The target is a carrier domain-containing protein from Betaproteobacteria.

Target sequence: MKNLAKQIIDEAIDEINADQDASGQIDKSSDTPLLSASSNVDSLALVRLLIAVERLVEEKTGKSVVVVDESAFESEQSPFTTVGALERHIETLLA

Starting nanobody, with each chain numbered sequentially: QVQLQESGGGLVQAGGSLRLSCAASGTDISLSVVGWYRQAPGKERELVAGISNKGNIYYADSVKGRFTISRDNAKNTVYLQMNSLKPEDTAVYYCAVIDFNIEGYGNIRSYWGQGTQVTVSS

A model of the two together, with the target as the first chain:
């Protein structure tokens, strides 16, 4: 069953995609690159996505989270490389 | 080490104009996403305008046609020209520089100014 983190990310992607032309659409698949050399996602679109995630988390759970400034996650497992990585990160923030 | 100095805020009558500036030091803004955010009392911060390292530009619907973001890479400075100001534009305005590092582990770092008050009287 789809979890809350996935729901939030899917809604955020829909919001960003509403403003994007066909070449800028973000696929919701877990392996879709975000912050990587292979990504087609513009850096401003990524910023907007992360801000939408922060807002949706607060809207749905009442929790205030910071996603845009994640320098504390300078580890082997970056939360920003793919949609799936971001989902797993949001899951940890919601736990 | 990274510092952002905002200027240009103040009190203005509705219909007036202001130009905000954000001078950056300690980072090269041509490699970053730069933008202006605003926060009114009791409200969430809102991205007002942004410009990517590739020059792609975003405006919030509430400001389209009235605000213009620009960047002078030689001066390491980002600007927000605000025309046709309305009382609902009243907020503290923050500039932000957001760095993306795709090498190694991929990370995000954000830097924020102290904010400049913009007040639009009716």
């Amino acid at each position: 069953m789809k979890n809350l983190a996935k729901q939030i990310i899917d809604e955020a992607i829909d919001e960003i995609n509403a403003d994007q032309d066909a070449s800028g659409q973000i696929d919701k698949s877990s392996d879709t690159p975000l912050l990587s050399a292979s990504s087609n996602v513009d850096s401003l679109a990524l910023v907007r996505l992360l801000i939408a995630v922060e807002r949706l988390v607060e809207e749905k759970t009442g929790k205030s989270v910071v996603v845009v400034d994640e320098s504390a996650f300078e580890s082997e497992q970056s939360p920003f490389t793919t949609v799936g990585a971001l989902e797993r990160h949001i899951e940890t923030l919601l736990a | 080490q990274v510092q952002l100095q905002e200027s240009g805020g103040g009190l203005v009558q509705a219909g007036g104009s202001l130009r905000l500036s954000c001078a950056a030091s300690g980072t090269d803004i041509s490699l970053s996403v730069v933008g202006w955010y605003r926060q009114a009392p009791g409200k969430e911060r809102e991205l007002v305008a942004g410009i990517s390292n590739k020059g792609n530009i975003y405006y919030a619907d509430s400001v389209k046609g009235r605000f213009t973001i620009s960047r002078d890479n030689a001066k390491n400075t980002v600007y927000l020209q605000m025309n046709s100001l309305k009382p609902e534009d009243t907020a503290v305005y923050y500039c932000a520089v957001i760095d993306f590092n795709i090498e190694g582990y991929g990370n995000i770092r954000s830097y924020w100014g102290q904010g400049t008050q913009v007040t639009v009287s009716s």

All structures here are computed, and every binding verdict is a prediction drawn from them, not a measurement.

## Step 1: position 98

Does p.Ile98Ala favour binding or disfavour it?

Result: Neither, the prediction suggests, so the baseline stays. In the binder's CDR3, Ile98 packs against target Val47 and Val68, whereas alanine only grazes Val47. New contacts elsewhere, including binder Arg109 with target Phe73, may compensate.

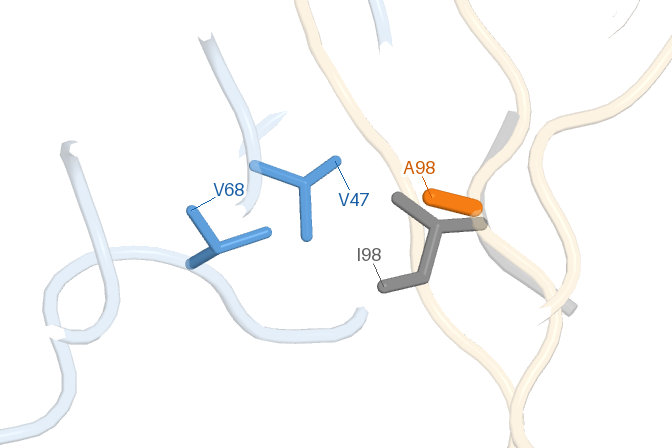
The site of p.Ile98Ala with target Val47 and Val68; close-ups show old side chains gray, new ones orange and target residues blue. Throughout, dashed lines are the polar contacts of just the one model drawn; the text counts only contacts that most of the models share.

## Step 2: positions 52 and 109

Is binding preserved, improved or reduced following p.Ser52Thr + p.Arg109Ser?

Result: Greatly reduced, by prediction; the baseline stands. Binder Ser52 in CDR2 hydrogen-bonds to target Asp42, while CDR3 Arg109 only brushes target Asp69 and Ser71. The variant cannot be placed reliably, leaving the cause unresolved.

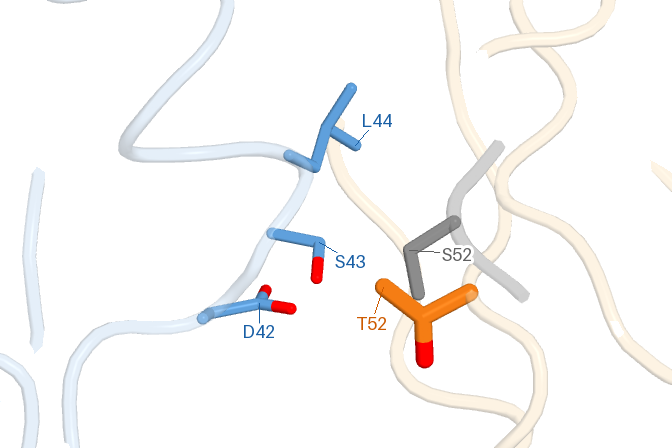
The site of p.Ser52Thr with target Asp42, Ser43 and Leu44.

## Step 3: positions 52 and 109 again

What verdict would you give p.Ser52Thr + p.Arg109Glu?

Result: Very unfavourable; predicted binding plunges and the pair is dropped. Again no dependable complex emerges. Threonine's extra methyl may crowd the site beside target Asp42, but both steps also remove the binder's arginine.

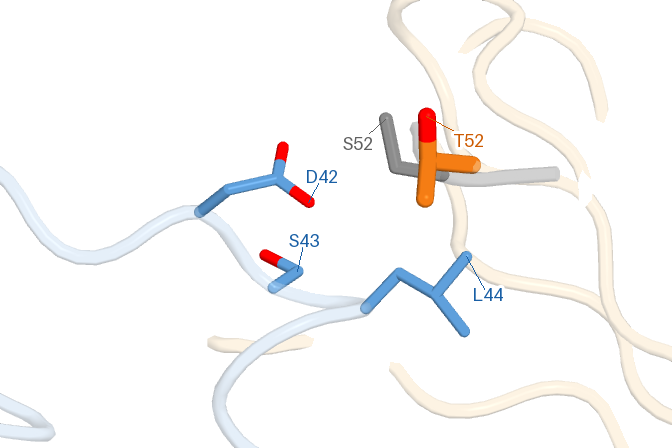
The site of p.Ser52Thr beside target Asp42, Ser43 and Leu44.

## Step 4: position 105

Does p.Tyr105Val help or hurt?

Result: Neither, as modelled, and tyrosine stays. The CDR3 ring lies against target Ser75 and Glu76. Valine loses that packing but still hydrogen-bonds to target Ser78 through its backbone, which may explain the tolerance.

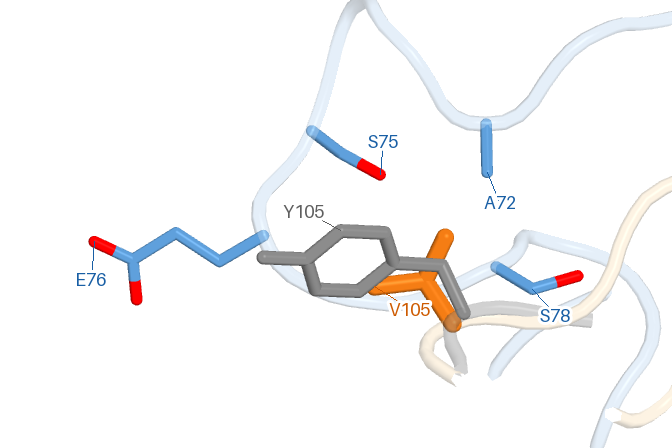
The site of p.Tyr105Val with target Ala72, Ser75, Glu76 and Ser78.

## Step 5: positions 50 and 56

Does p.Gly50Tyr + p.Asn56His favour binding or disfavour it?

Result: The prediction strongly disfavours it, so neither is kept. In CDR2, Gly50 sits just against target Leu44, and Asn56 packs and hydrogen-bonds with target Asp42. The variant's position is uncertain; added bulk or a disrupted hydrogen bond could be responsible.

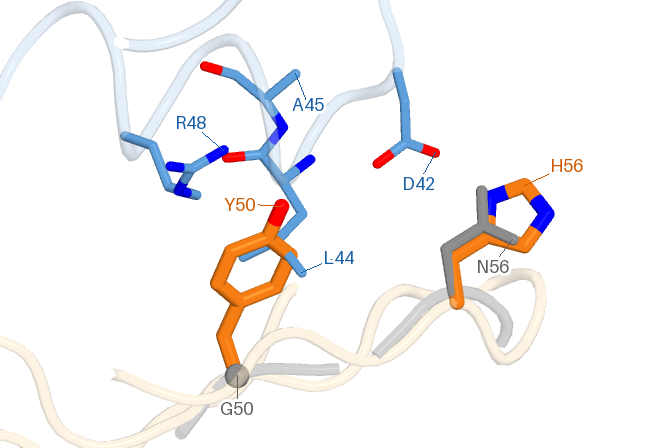
The p.Gly50Tyr + p.Asn56His variant overlaid on the earlier pose, with target Asp42, Leu44, Ala45 and Arg48.

## Step 6: position 53

Is binding preserved, improved or reduced following p.Asn53Glu?

Result: Improved, by prediction, making this the new baseline. Both residues hydrogen-bond from CDR2 to target Ser43, and a carboxylate may accept that bond more strongly than an amide. Binder Leu47 also gains packing against target Ile51.

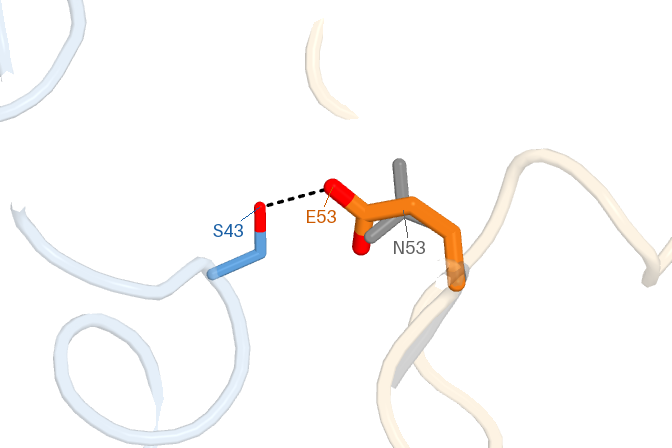
The site of p.Asn53Glu with target Ser43.

## Step 7: positions 58 and 98

What verdict would you give p.Tyr58Leu + p.Ile98Pro?

Result: Very unfavourable; expected binding drops sharply and the baseline holds. CDR2 Tyr58 rests on target Leu44 and Arg48, and binder Ile98 on target Val47. The variant yields no trustworthy arrangement. Leucine lacks the ring's broad face and proline may distort CDR3, but their effects cannot be separated.

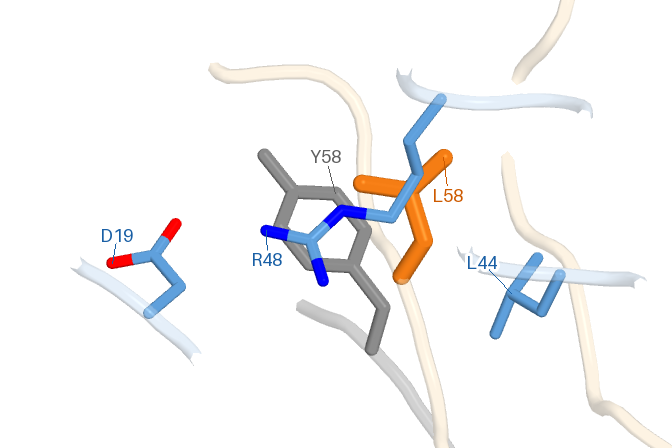
The site of p.Tyr58Leu with target Asp19, Leu44 and Arg48.

## Step 8: positions 52 and 53

Does p.Ser52Phe + p.Glu53Gln help or hurt?

Result: It hurts predicted binding badly and is discarded. The original binder residues hydrogen-bond to target Asp42 and Ser43, respectively. Phenylalanine replaces a small hydroxyl with a large ring, and glutamine removes a charge. Either could matter, since the complex is no longer reliably modelled.

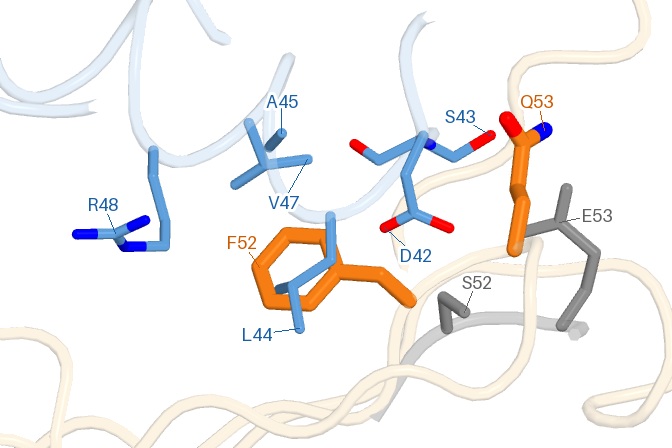
The p.Ser52Phe + p.Glu53Gln variant overlaid on the earlier pose, with target Asp42, Ser43, Leu44, Ala45, Val47 and Arg48.

## Step 9: positions 98 and 110

Does p.Ile98Tyr + p.Ser110Thr favour binding or disfavour it?

Result: The prediction favours it, and both mutations enter the baseline. Tyr98 keeps the packing on target Val47. CDR3 position 110 loses a hydrogen bond to target Asp69 and merely skims Val68. Binder Tyr105 now hydrogen-bonds to the target's Ser75 backbone and packs against Gln77 and Ser78, so the gain may come from CDR3 settling differently.

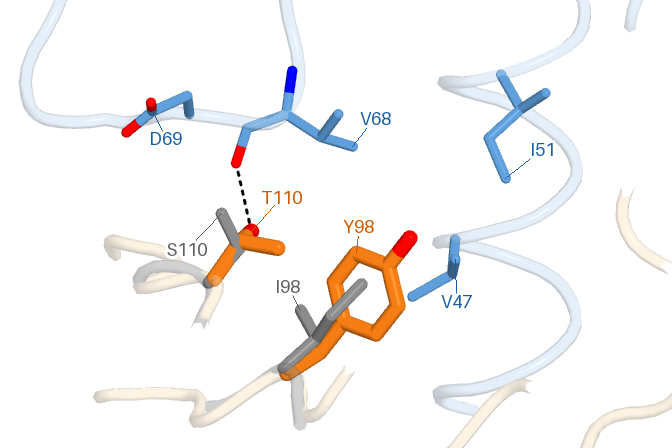
The sites of p.Ile98Tyr + p.Ser110Thr with target Val47, Ile51, Val68 and Asp69.

## Step 10: positions 50 and 52

Is binding preserved, improved or reduced following p.Gly50Asp + p.Ser52Thr?

Result: Greatly reduced in the model; the baseline is unchanged. Both original binder residues lightly touch target Leu44, and Ser52 also Asp42. No credible complex forms. Aspartate may be ill suited beside a hydrophobic leucine, though threonine is also suspect.

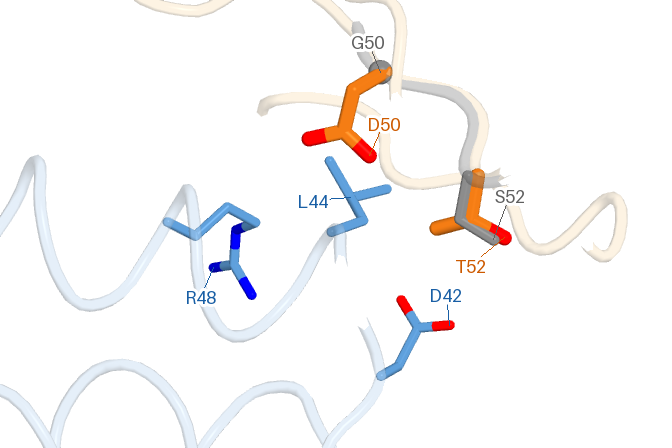
The p.Gly50Asp + p.Ser52Thr variant overlaid on the earlier pose, with target Asp42, Leu44 and Arg48.

## Step 11: positions 52 and 102

What verdict would you give p.Ser52Thr + p.Ile102Val?

Result: Very unfavourable; computed binding falls steeply, so neither is adopted. Thr52 packs against target Leu44, showing that it can be accommodated. CDR3 Ile102 covers the target's Leu35, Ser36 and Ala37 loop, while the shorter valine makes no lasting contact. That loss plausibly contributes, as may the contacts shed by binder Val33 and Tyr105.

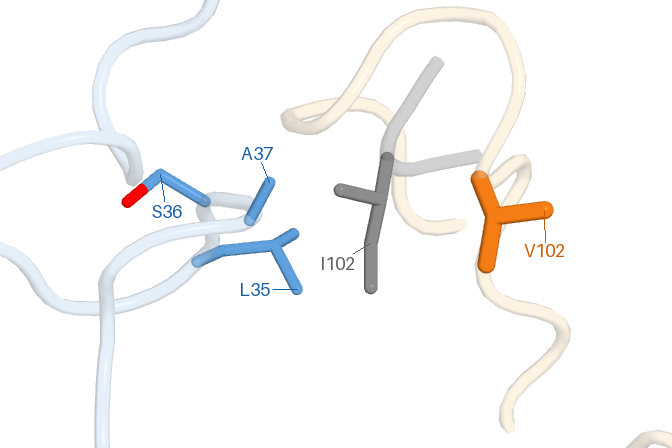
The site of p.Ile102Val with target Leu35, Ser36 and Ala37.

## Step 12: positions 33 and 105

Does p.Val33Leu + p.Tyr105Asp help or hurt?

Result: It hurts, by prediction, and the baseline remains. In CDR1, leucine retains valine's packing on target Ser43, Leu44 and Val47. Asp105 only grazes target Ser78, losing tyrosine's packing and its hydrogen bonds to the Ser75 and Gln77 backbone. This seems the likelier cause, although valine was tolerated at 105 before the ring made these bonds.

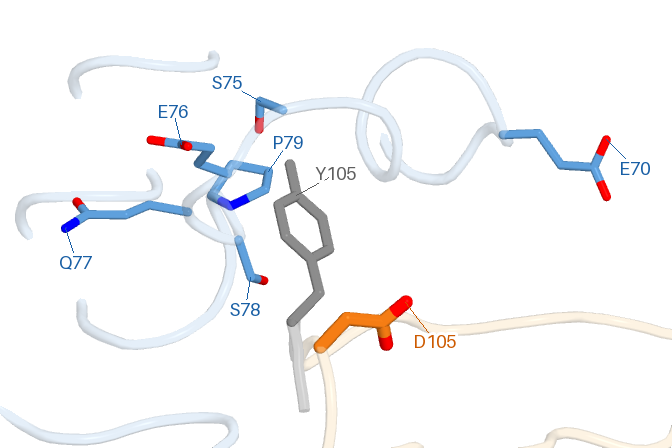
The site of p.Tyr105Asp with target Glu70, Ser75, Glu76, Gln77, Ser78 and Pro79.

## Step 13: positions 100 and 110

Does p.Phe100Leu + p.Thr110Glu favour binding or disfavour it?

Result: It favours predicted binding and becomes the baseline. In CDR3, Leu100 keeps phenylalanine's packing on target Leu35 and Ser43 but loses Val47. Glu110, like threonine, scarcely reaches target Val68. These contacts do not explain the gain.

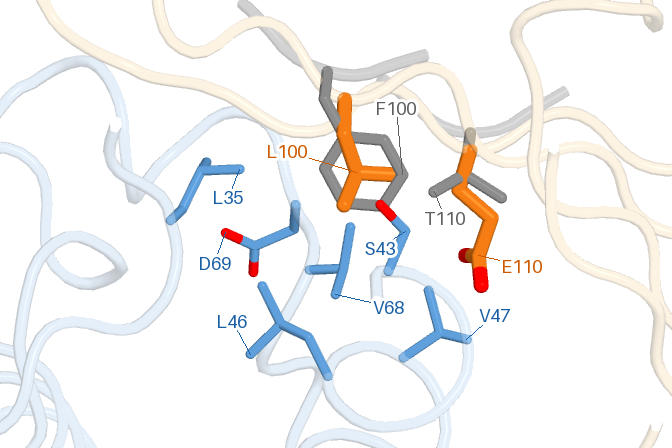
The sites of p.Phe100Leu + p.Thr110Glu with target Leu35, Ser43, Leu46, Val47, Val68 and Asp69.

## Step 14: positions 52 and 102 again

Is binding preserved, improved or reduced following p.Ser52Phe + p.Ile102Leu?

Result: Greatly reduced, as computed; the baseline stays. The variant has no dependable placement. Phenylalanine may overfill the binder's space beside target Asp42 and Leu44, or leucine's different branching may fit the Leu35 to Ala37 loop poorly.

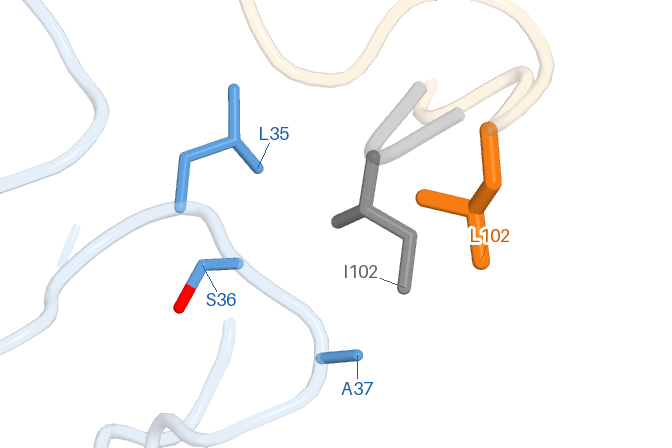
The site of p.Ile102Leu, overlaid on the earlier pose, with target Leu35, Ser36 and Ala37.

## Step 15: position 98 again

What verdict would you give p.Tyr98Ile?

Result: Unfavourable; predicted binding goes down, so tyrosine is retained. Both residues pack against target Val47, but with isoleucine, binder Tyr105 loses its hydrogen bond to the target's Gln77 backbone. This lone reversal shows that Tyr98 contributes in this baseline, perhaps by positioning CDR3.

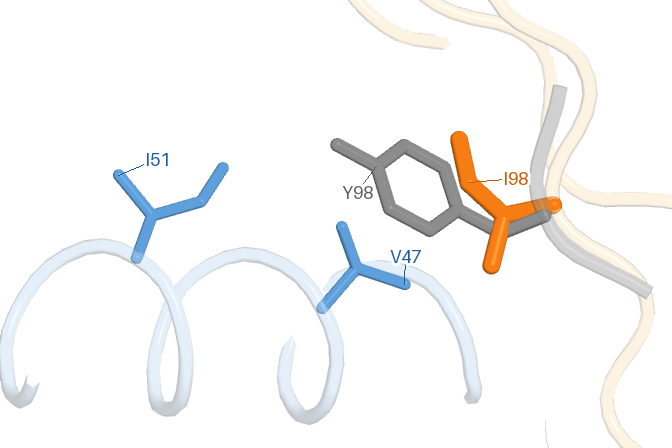
The site of p.Tyr98Ile with target Val47 and Ile51.

## Step 16: positions 50 and 110

Does p.Gly50Tyr + p.Glu110Gly help or hurt?

Result: It hurts modelled binding and is not kept. Tyr50 only brushes target Leu44 and Ile51, while Gly110 gains backbone hydrogen bonds with target Asp69 and Glu70. Despite other new contacts, binder Asn56 loses its hold on target Asp42, and framework Tyr37 leaves target Ile51. The interface appears to shift at a net cost.

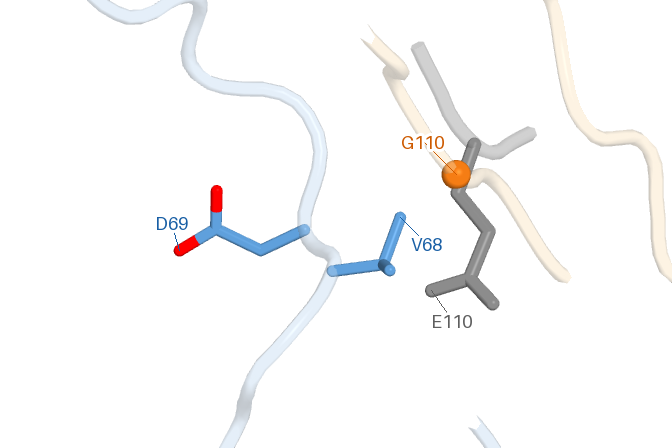
The site of p.Glu110Gly with target Val68 and Asp69.

## The resulting design

The best design is the step 13 baseline, carrying p.Asn53Glu + p.Ile98Tyr + p.Phe100Leu + p.Ser110Glu. It is predicted to bind far better than the start, with a confidently modelled interface.

Final sequence: QVQLQESGGGLVQAGGSLRLSCAASGTDISLSVVGWYRQAPGKERELVAGISEKGNIYYADSVKGRFTISRDNAKNTVYLQMNSLKPEDTAVYYCAVYDLNIEGYGNIREYWGQGTQVTVSS

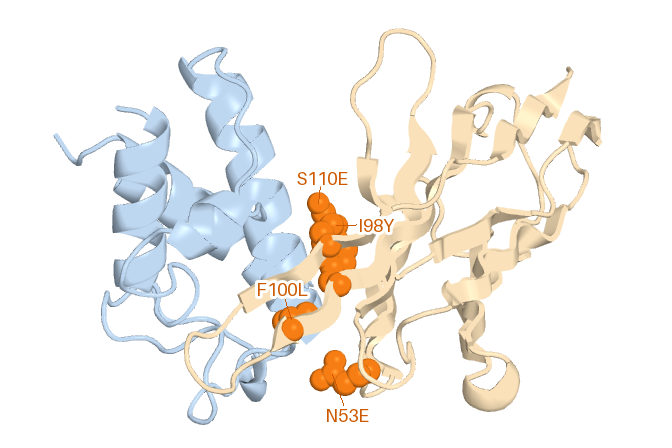
The final complex, with the target pale blue, the binder pale orange and side chains that differ from the start as orange spheres.

## What this target wants

The predictions favour hydrophobic and aromatic cover for the target helix bearing Leu44, Val47, Arg48 and Ile51, supplied by binder Val33, Tyr37, Leu47, Tyr58 and Tyr98. At its polar end, they favour hydrogen-bonding partners: binder Glu53 for target Ser43, and binder Asn56 for target Asp42.

In CDR3, aliphatic Leu100, Ile102 and Ile108 gather around target Leu35. Binder Tyr105 offers a ring and hydrogen bonds to the target's Ala72 to Ser78 stretch, supported by the Gly106 backbone.

The predictions argue against enlarging binder Gly50 or Ser52, replacing Ile102, or putting proline at 98 or aspartate at 105. Each was tried only alongside another mutation, so these cautions are less certain than the support for Glu53 and Tyr98.